Researcher: The target is the Mss4-like protein from Pterula gracilis.

Target sequence: MTSESSETYRGFCHCKAVSWAVSGKPLRRVFCHCTLCQRLHGAPFVHAIQYPNSQFRWTHAGPHEDHIERFNIPEKPWKYRVRCKKCGVMVVGENTKIDVLGVFGGGMERDGDGNVKDWDKVKATDHIFYDTRLMDVHDGLPKWEGYPEQSKLLSST

Starting minibinder: VEHPIDPEDVQGDLWIAQAYLEYAGRPDVFRRIRAQVDEIVRRYGATPATIDVIGEALVTINAELRAGRVEAVERLDPIELFEEIRRRQQ

This is the structural model for those sequences.
Amino acid sequence: MTSESSETYRGFCHCKAVSWAVSGKPLRRVFCHCTLCQRLHGAPFVHAIQYPNSQFRWTHAGPHEDHIERFNIPEKPWKYRVRCKKCGVMVVGENTKIDVLGVFGGGMERDGDGNVKDWDKVKATDHIFYDTRLMDVHDGLPKWEGYPEQSKLLSST
Amino acid sequence: VEHPIDPEDVQGDLWIAQAYLEYAGRPDVFRRIRAQVDEIVRRYGATPATIDVIGEALVTINAELRAGRVEAVERLDPIELFEEIRRRQQ
């Protein structure tokens, strides 16, 4: 007895002091290769799953300011990154202009084999900002110069 | 290039509006919005001032879509909204 529209996906930082849940279908799911994501996360690309703010909640106890720090992106002042104060893990990216945020696939809860739970519901559908990739990815997903259908399709192999 | 809208933030806002409209079963409304944004760029040029006004218009559109008011967005004229915003900034 499950409802696909009421599914909840959960994640947490490394030390588990910060935890969150998102409900329902994401707006977008991507691997982002932009240089900002690469630098902010120390990673070749970031698995971002975007939701309206209304579908997100913190699930850790107590006041949020005891657990998280927000950092503004200076060149994009409506954007923030949120991290755990204790372990430093980046858990959320905010866009305050349109009230959308991203959670990161690497922080999602895992099953007993270490795989992200409900992977088929949260896995990326597209690579974005692919021109600055650190490596070619041959996963059959579309690779875009920028945002899907708003920029040039570079590859789909 | 099929989608010449710059800067990246306008592209991102369009992409999010598209998601809302696809989930509502109204990709036709998105196609109209996209065409009107293209027409604004054709009329006024892809200048930083024009892009900023398009961005502000898309914030309004996304707020309505987030609230579930697809019919209000369908009745909205993006070119008229752009011109209204532009007048306010003069």

Modeller: All structures and outcomes here are computed predictions, untested by experiment.

Researcher: The first candidate is G12→E, in the binder's first helix, where the glycine only grazes the target's Y147. What happens?

Modeller: It is predicted to bind better and becomes the template, the design that further mutations are made on and compared with. E12 forms a salt bridge with the target's K79, hydrogen bonds to N95 and Y147, and rests against Y147. A side chain here probably reaches polar partners that glycine leaves unused.

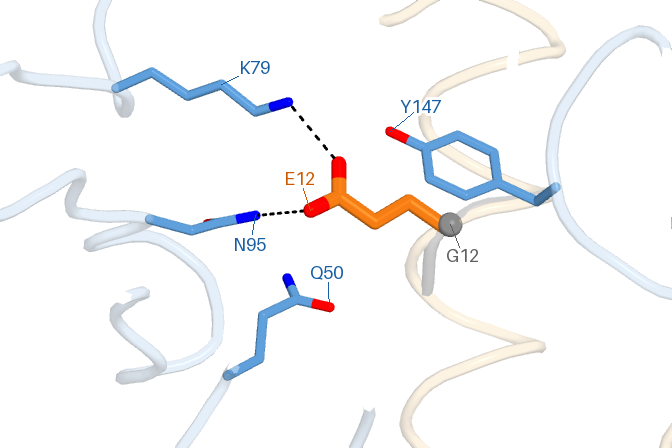
G12→E beside the target's K79, N95 and Y147, with the old residue gray, the new one orange and target residues blue. Throughout, dashed lines are the polar contacts of just the one model drawn; some don't hold up in repeat predictions, and the text doesn't count them.

Researcher: What about H3→F? That binder loop histidine lies against the target's P77.

Modeller: The prediction is essentially unchanged, so H3 stays. Phenylalanine touches the target's P74 and E75 as well as P77, but wider contact with this loop seems to add little.

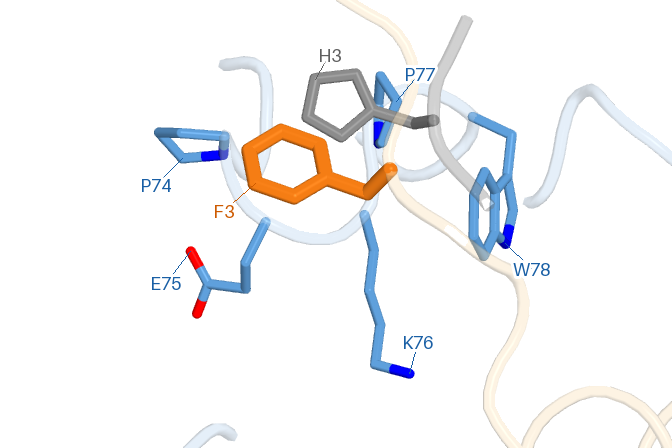
H3→F with the target's P74, E75 and P77.

Researcher: Y23→H? This first-helix tyrosine contacts the target's K25, P26 and L27, and hydrogen bonds to the P26 backbone.

Modeller: It comes out about level, and the template stands. Histidine keeps contact with K25 and L27 but loses P26, suggesting that tyrosine's full set of contacts is dispensable.

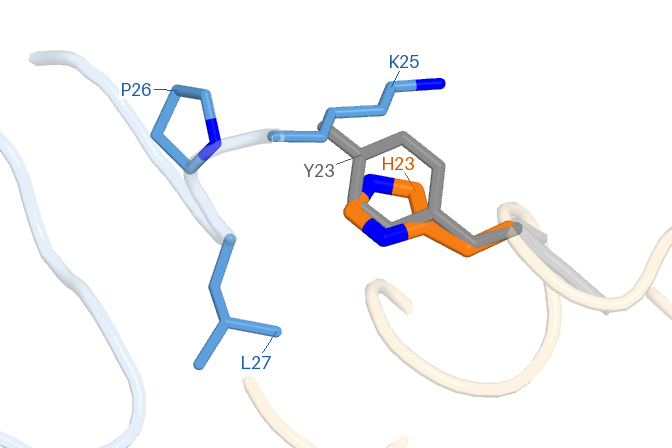
Y23→H with the target's K25, P26 and L27.

Researcher: L14→M + A19→R, both in the first helix? L14 touches the target's Q150, and A19 sits against its L27 and R28.

Modeller: That candidate is predicted to bind far worse. M14 still meets Q150, and R19 hydrogen bonds to the L27 backbone, but the binder's W15 and Q18 lose their hydrogen bonds to R28. A long, positive side chain may crowd and repel R28, though the mutations' effects cannot be separated.

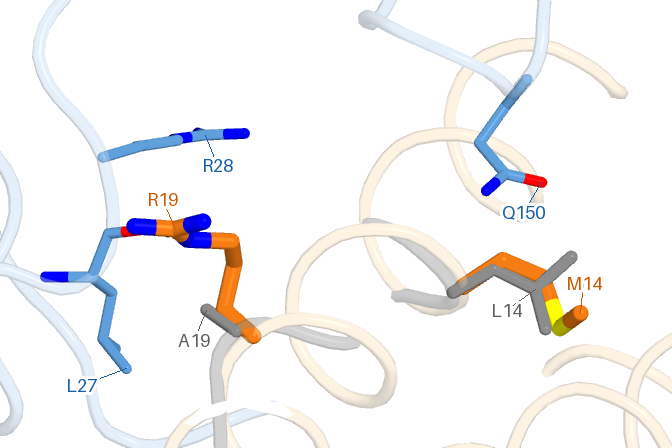
L14→M + A19→R with the target's L27, R28 and Q150.

Researcher: How does E12→Q fare, given the glutamate's links to the target's K79, N95 and Y147?

Modeller: Predicted binding holds steady, and E12 remains. Glutamine hydrogen bonds to all three, while the binder's D9 picks up a salt bridge with K79. Reach and hydrogen bonding appear to matter more at position 12 than charge.

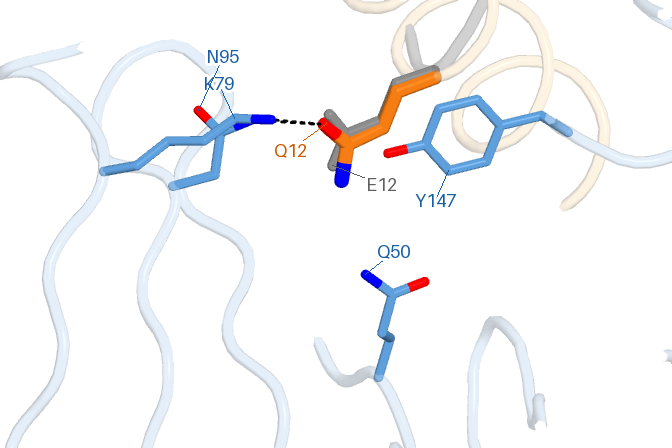
E12→Q with the target's K79, N95 and Y147.

Researcher: Y20→I? This first-helix ring lies against the target's L27 and P52.

Modeller: Binding is heavily impaired in the prediction. Isoleucine hardly reaches L27 and misses P52, and the binder's E22 loses its salt bridge to the target's R28. Being hydrophobic is apparently not enough: the shorter, branched side chain cannot cover the same surface.

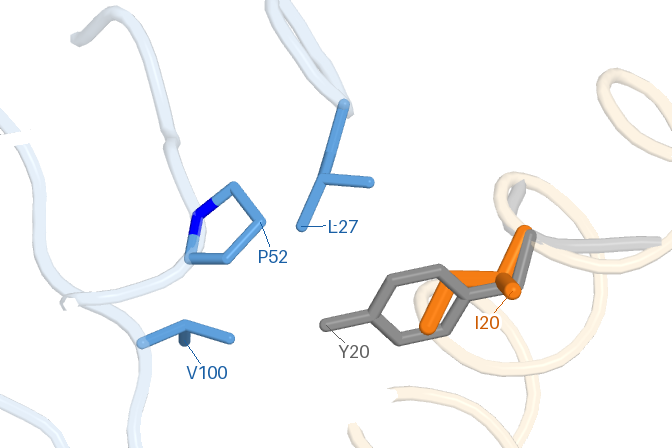
Y20→I with the target's L27, P52 and V100.

Researcher: And V59→N, in the third helix, where valine leans on the target's K97?

Modeller: By the model, it is less likely to bind. Asparagine still touches K97, so the contacts offer no clear explanation. Valine may better suit the hydrocarbon stem of the lysine.

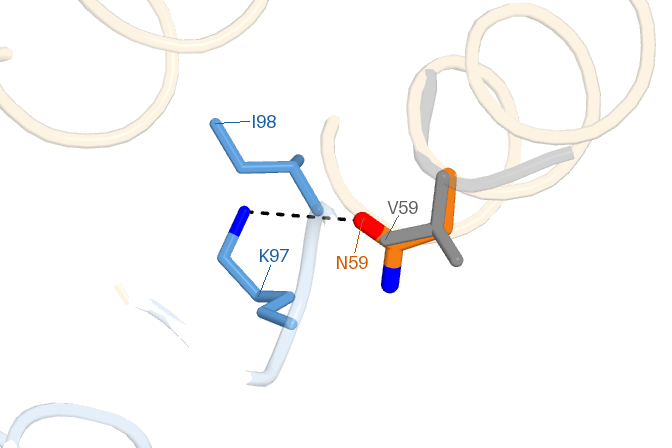
V59→N with the target's K97 and I98.

Researcher: Q11→H? This first-helix glutamine rests on the target's Y147 and Q150.

Modeller: There is no appreciable predicted difference, so Q11 stays. Histidine preserves both contacts and hydrogen bonds to the Q150 backbone. It seems to be a comparable polar cover for this loop.

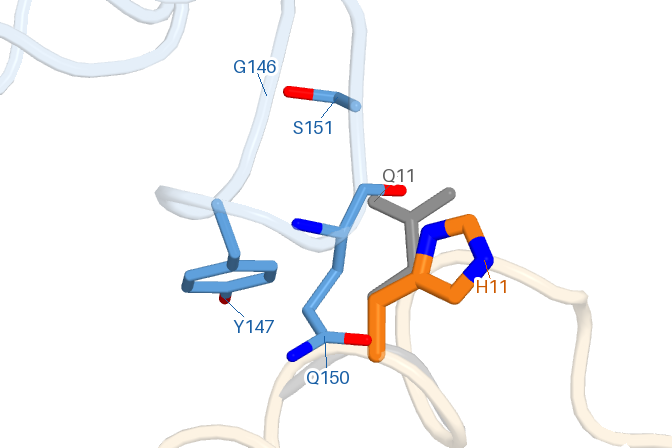
Q11→H with the target's Y147 and Q150.

Researcher: What of E8→G + Q11→T? E8, early in the first helix, touches the target's F129, while Q11 has Y147 and Q150.

Modeller: The pair comes out behind in the prediction. G8 has no lasting contact, T11 makes only a backbone hydrogen bond to Q150, and the binder's E12 loses its bond to the target's N95. Both replacements are smaller and less favorable to a helix, so either could be responsible.

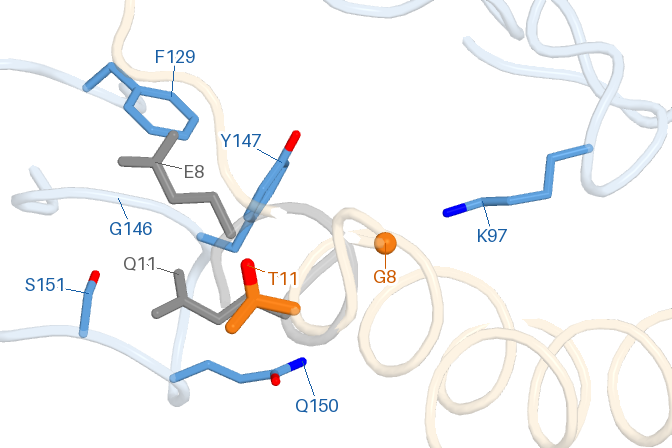
E8→G + Q11→T with the target's F129, Y147 and Q150.

Researcher: Y23→Q, replacing the ring that meets the target's K25, P26 and L27?

Modeller: This is predicted to improve binding, and Q23 joins E12 in the template. Glutamine keeps the K25 contact and the hydrogen bond to the P26 backbone, with nothing new to explain the gain. Perhaps it supplies that bond, which histidine lacked, without tyrosine's bulk.

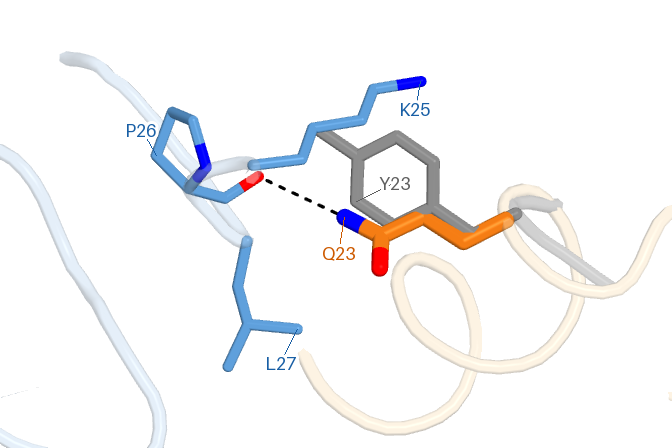
Y23→Q with the target's K25, P26 and L27.

Researcher: F30→Y, in the second helix? The phenylalanine just brushes the target's Q150.

Modeller: It neither gains nor loses in the prediction, and F30 stays. Tyrosine is just as marginal a contact, so its hydroxyl probably has little to do. Elsewhere, small gains and losses may cancel.

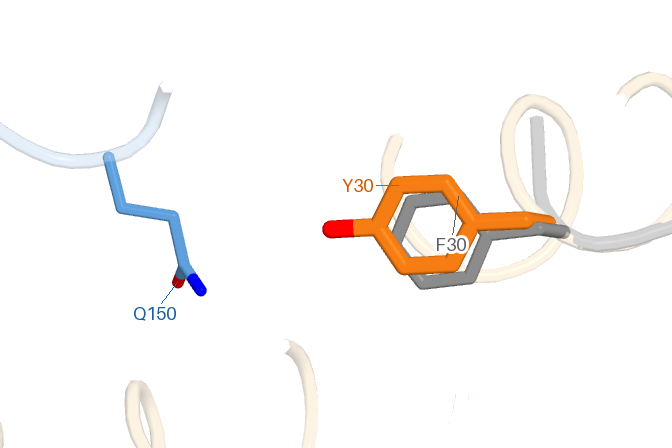
F30→Y with the target's Q150.

Researcher: P7→E + N62→L? P7, near the start of the first helix, has no regular target contact, and N62, in the third, touches the target's I98.

Modeller: The model makes this candidate more likely to bind, and both mutations enter the template. L62 lies against I98, plausibly a better hydrophobic match. E7 makes no lasting contact, but the binder's nearby E8 and D9 gain salt bridges to the target's K76 and K79, respectively. Either mutation, or both, could account for the gain.

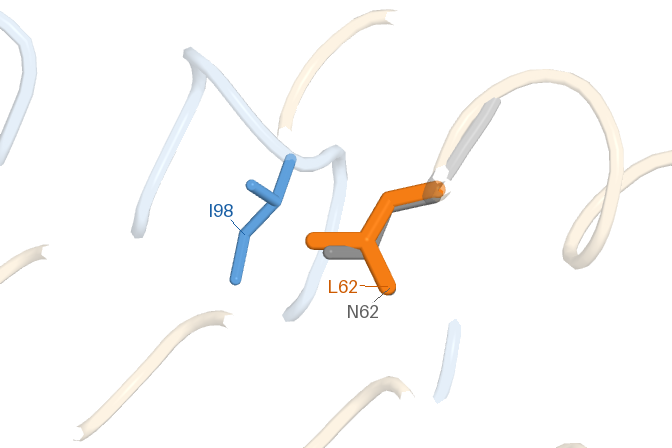
N62→L with the target's I98.

Researcher: Q11→S + Q23→G? Q11 covers the target's Y147 and Q150, and Q23 engages its K25 and P26.

Modeller: Together they are predicted to impair binding. Serine still touches both partners, whereas glycine lets go of the target. That loss, or glycine loosening the helix, is a plausible cause, but serine may contribute too.

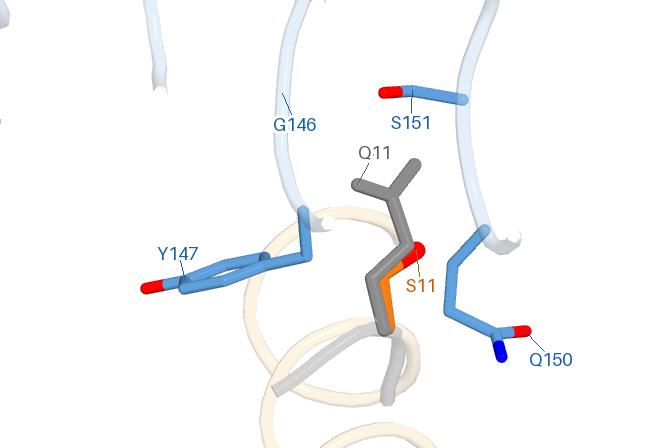
Q11→S with the target's Y147 and Q150.

Researcher: Q18→N + E56→R? In the first helix, Q18 hydrogen bonds to the target's R28 and E149; in the third, E56 pairs with its K97.

Modeller: The prediction shows a tie, so neither is kept. N18 only skims its partners, and R56 has no stable target contact. Those polar links may be expendable, or offset by new contacts such as the binder's I5 and D9 with the target's W78.

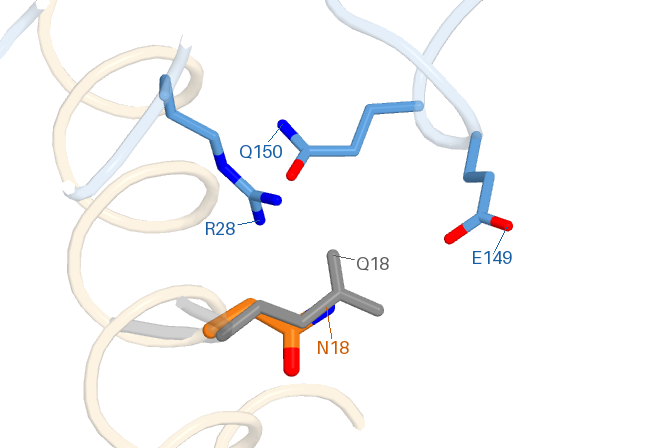
Q18→N with the target's R28 and E149.

Researcher: E8→F + R34→K? E8 has a salt bridge to the target's K76 and touches F129, while R34, in the second helix, hydrogen bonds to the target's Q150.

Modeller: Predicted binding is much the same, and the template is unchanged. F8 keeps the F129 contact without the salt bridge, and K34 touches Q150 without the hydrogen bond. Retaining surface contact may be enough here.

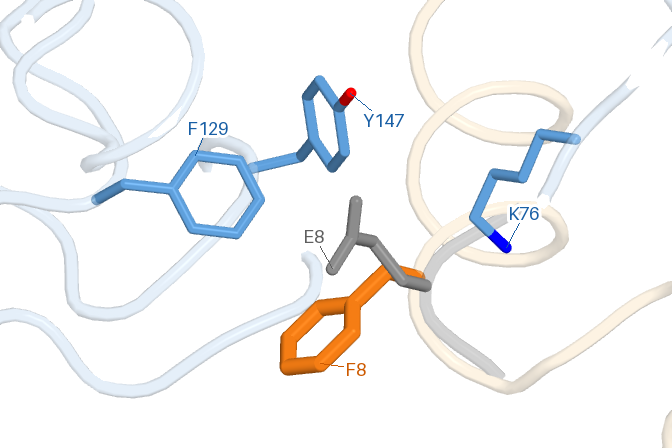
E8→F with the target's K76 and F129.

Researcher: L14→E + A19→L? Again, L14 meets the target's Q150, and A19 its L27 and R28.

Modeller: This one falls far behind in the prediction. Both new residues make only glancing contact, and the binder's W15 loses its backbone hydrogen bond to R28. That loss also accompanied arginine at 19, suggesting that bulk there pushes the helix away. Position 14 changed both times, however, so this remains an inference.

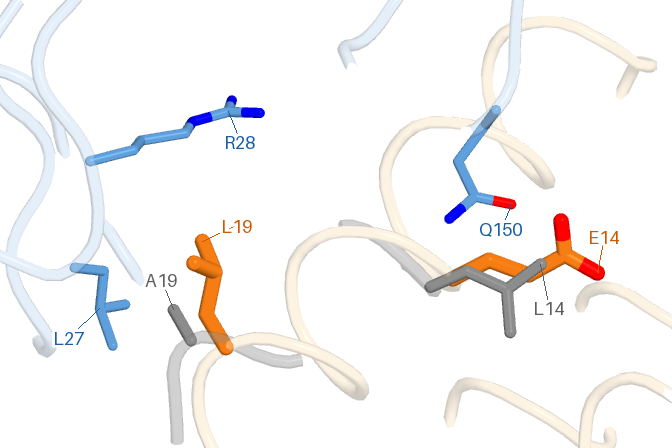
L14→E + A19→L with the target's L27, R28 and Q150.

Researcher: And Q18→N alone, at the glutamine bonded to the target's R28 and E149?

Modeller: It is predicted to bind about as well, and Q18 stays. The shorter amide scarcely reaches R28, while the binder's Q11 and W15 gain hydrogen bonds to the target's Q150. The bonds from Q18 appear replaceable.

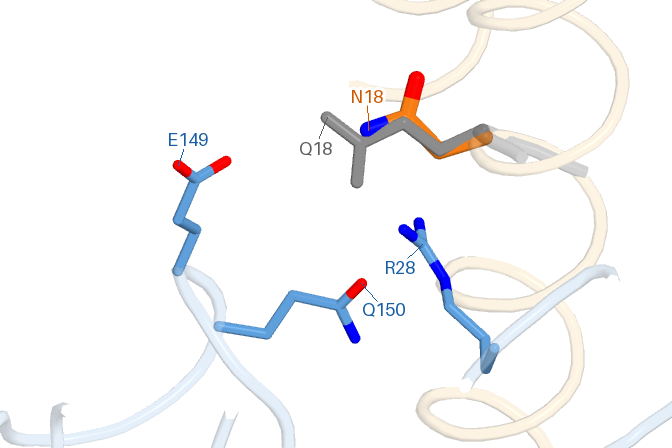
Q18→N with the target's R28 and E149.

Researcher: H3→F + A17→L? H3 now touches the target's E75 and P77 and hydrogen bonds to the E75 backbone. A17, in the first helix, has no consistent target contact.

Modeller: The candidate is predicted to bind worse. Neither new residue holds onto the target, and the binder's D6 and D9 lose salt bridges to the target's K76 and K79, respectively. Leucine might disturb the binder's own fold. H3→F was neutral earlier, but on a different template, so it may share the responsibility.

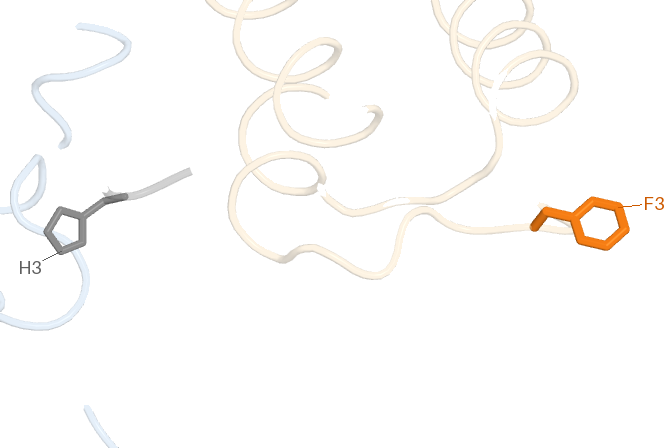
H3→F, with the old binder overlaid on the new pose and no target residue near enough to draw.

Researcher: Which design is best overall?

Modeller: The template carrying P7→E + G12→E + Y23→Q + N62→L. It is predicted to bind far better than the starting design, with a confidently modelled interface.

Its sequence: VEHPIDEEDVQEDLWIAQAYLEQAGRPDVFRRIRAQVDEIVRRYGATPATIDVIGEALVTILAELRAGRVEAVERLDPIELFEEIRRRQQ

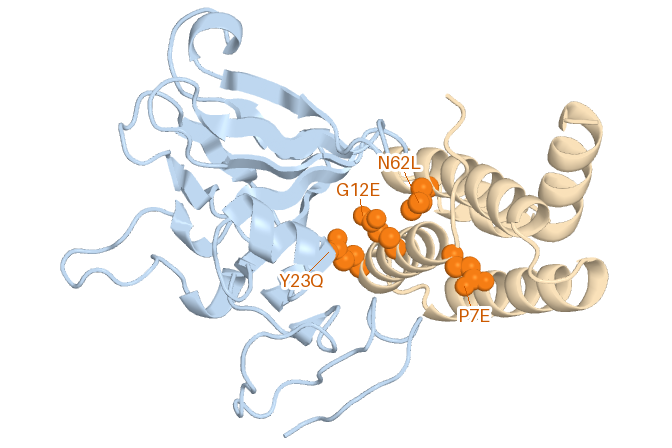
The final complex, with the target pale blue, the binder pale orange and the mutated side chains as orange spheres.

Researcher: What does this target want from a binder?

Modeller: The predictions favor a first helix that sits close to the target's L27 and R28. On the binder, that means a large ring at 20 to span L27 and P52, and probably a small residue at 19. W15, never varied, lies against the target's R28, V30, Q50, Y147 and P148. Position 12 favors glutamate or glutamine to reach the target's K79, N95 and Y147. Glutamine does best among the residues tried at 23, and glutamine or histidine suits 11.

On the third helix, the predictions favor valine at 59 against the target's K97, and possibly leucine at 62 against I98. Binder positions 18, 30, 34 and 56 tolerate the substitutions tried.

They argue against isoleucine at 20 and asparagine at 59. With less certainty, since these came in pairs, they also discourage bulk at 17 or 19, replacing L14, and glycine at 8 or 23 alongside a shorter side chain at 11.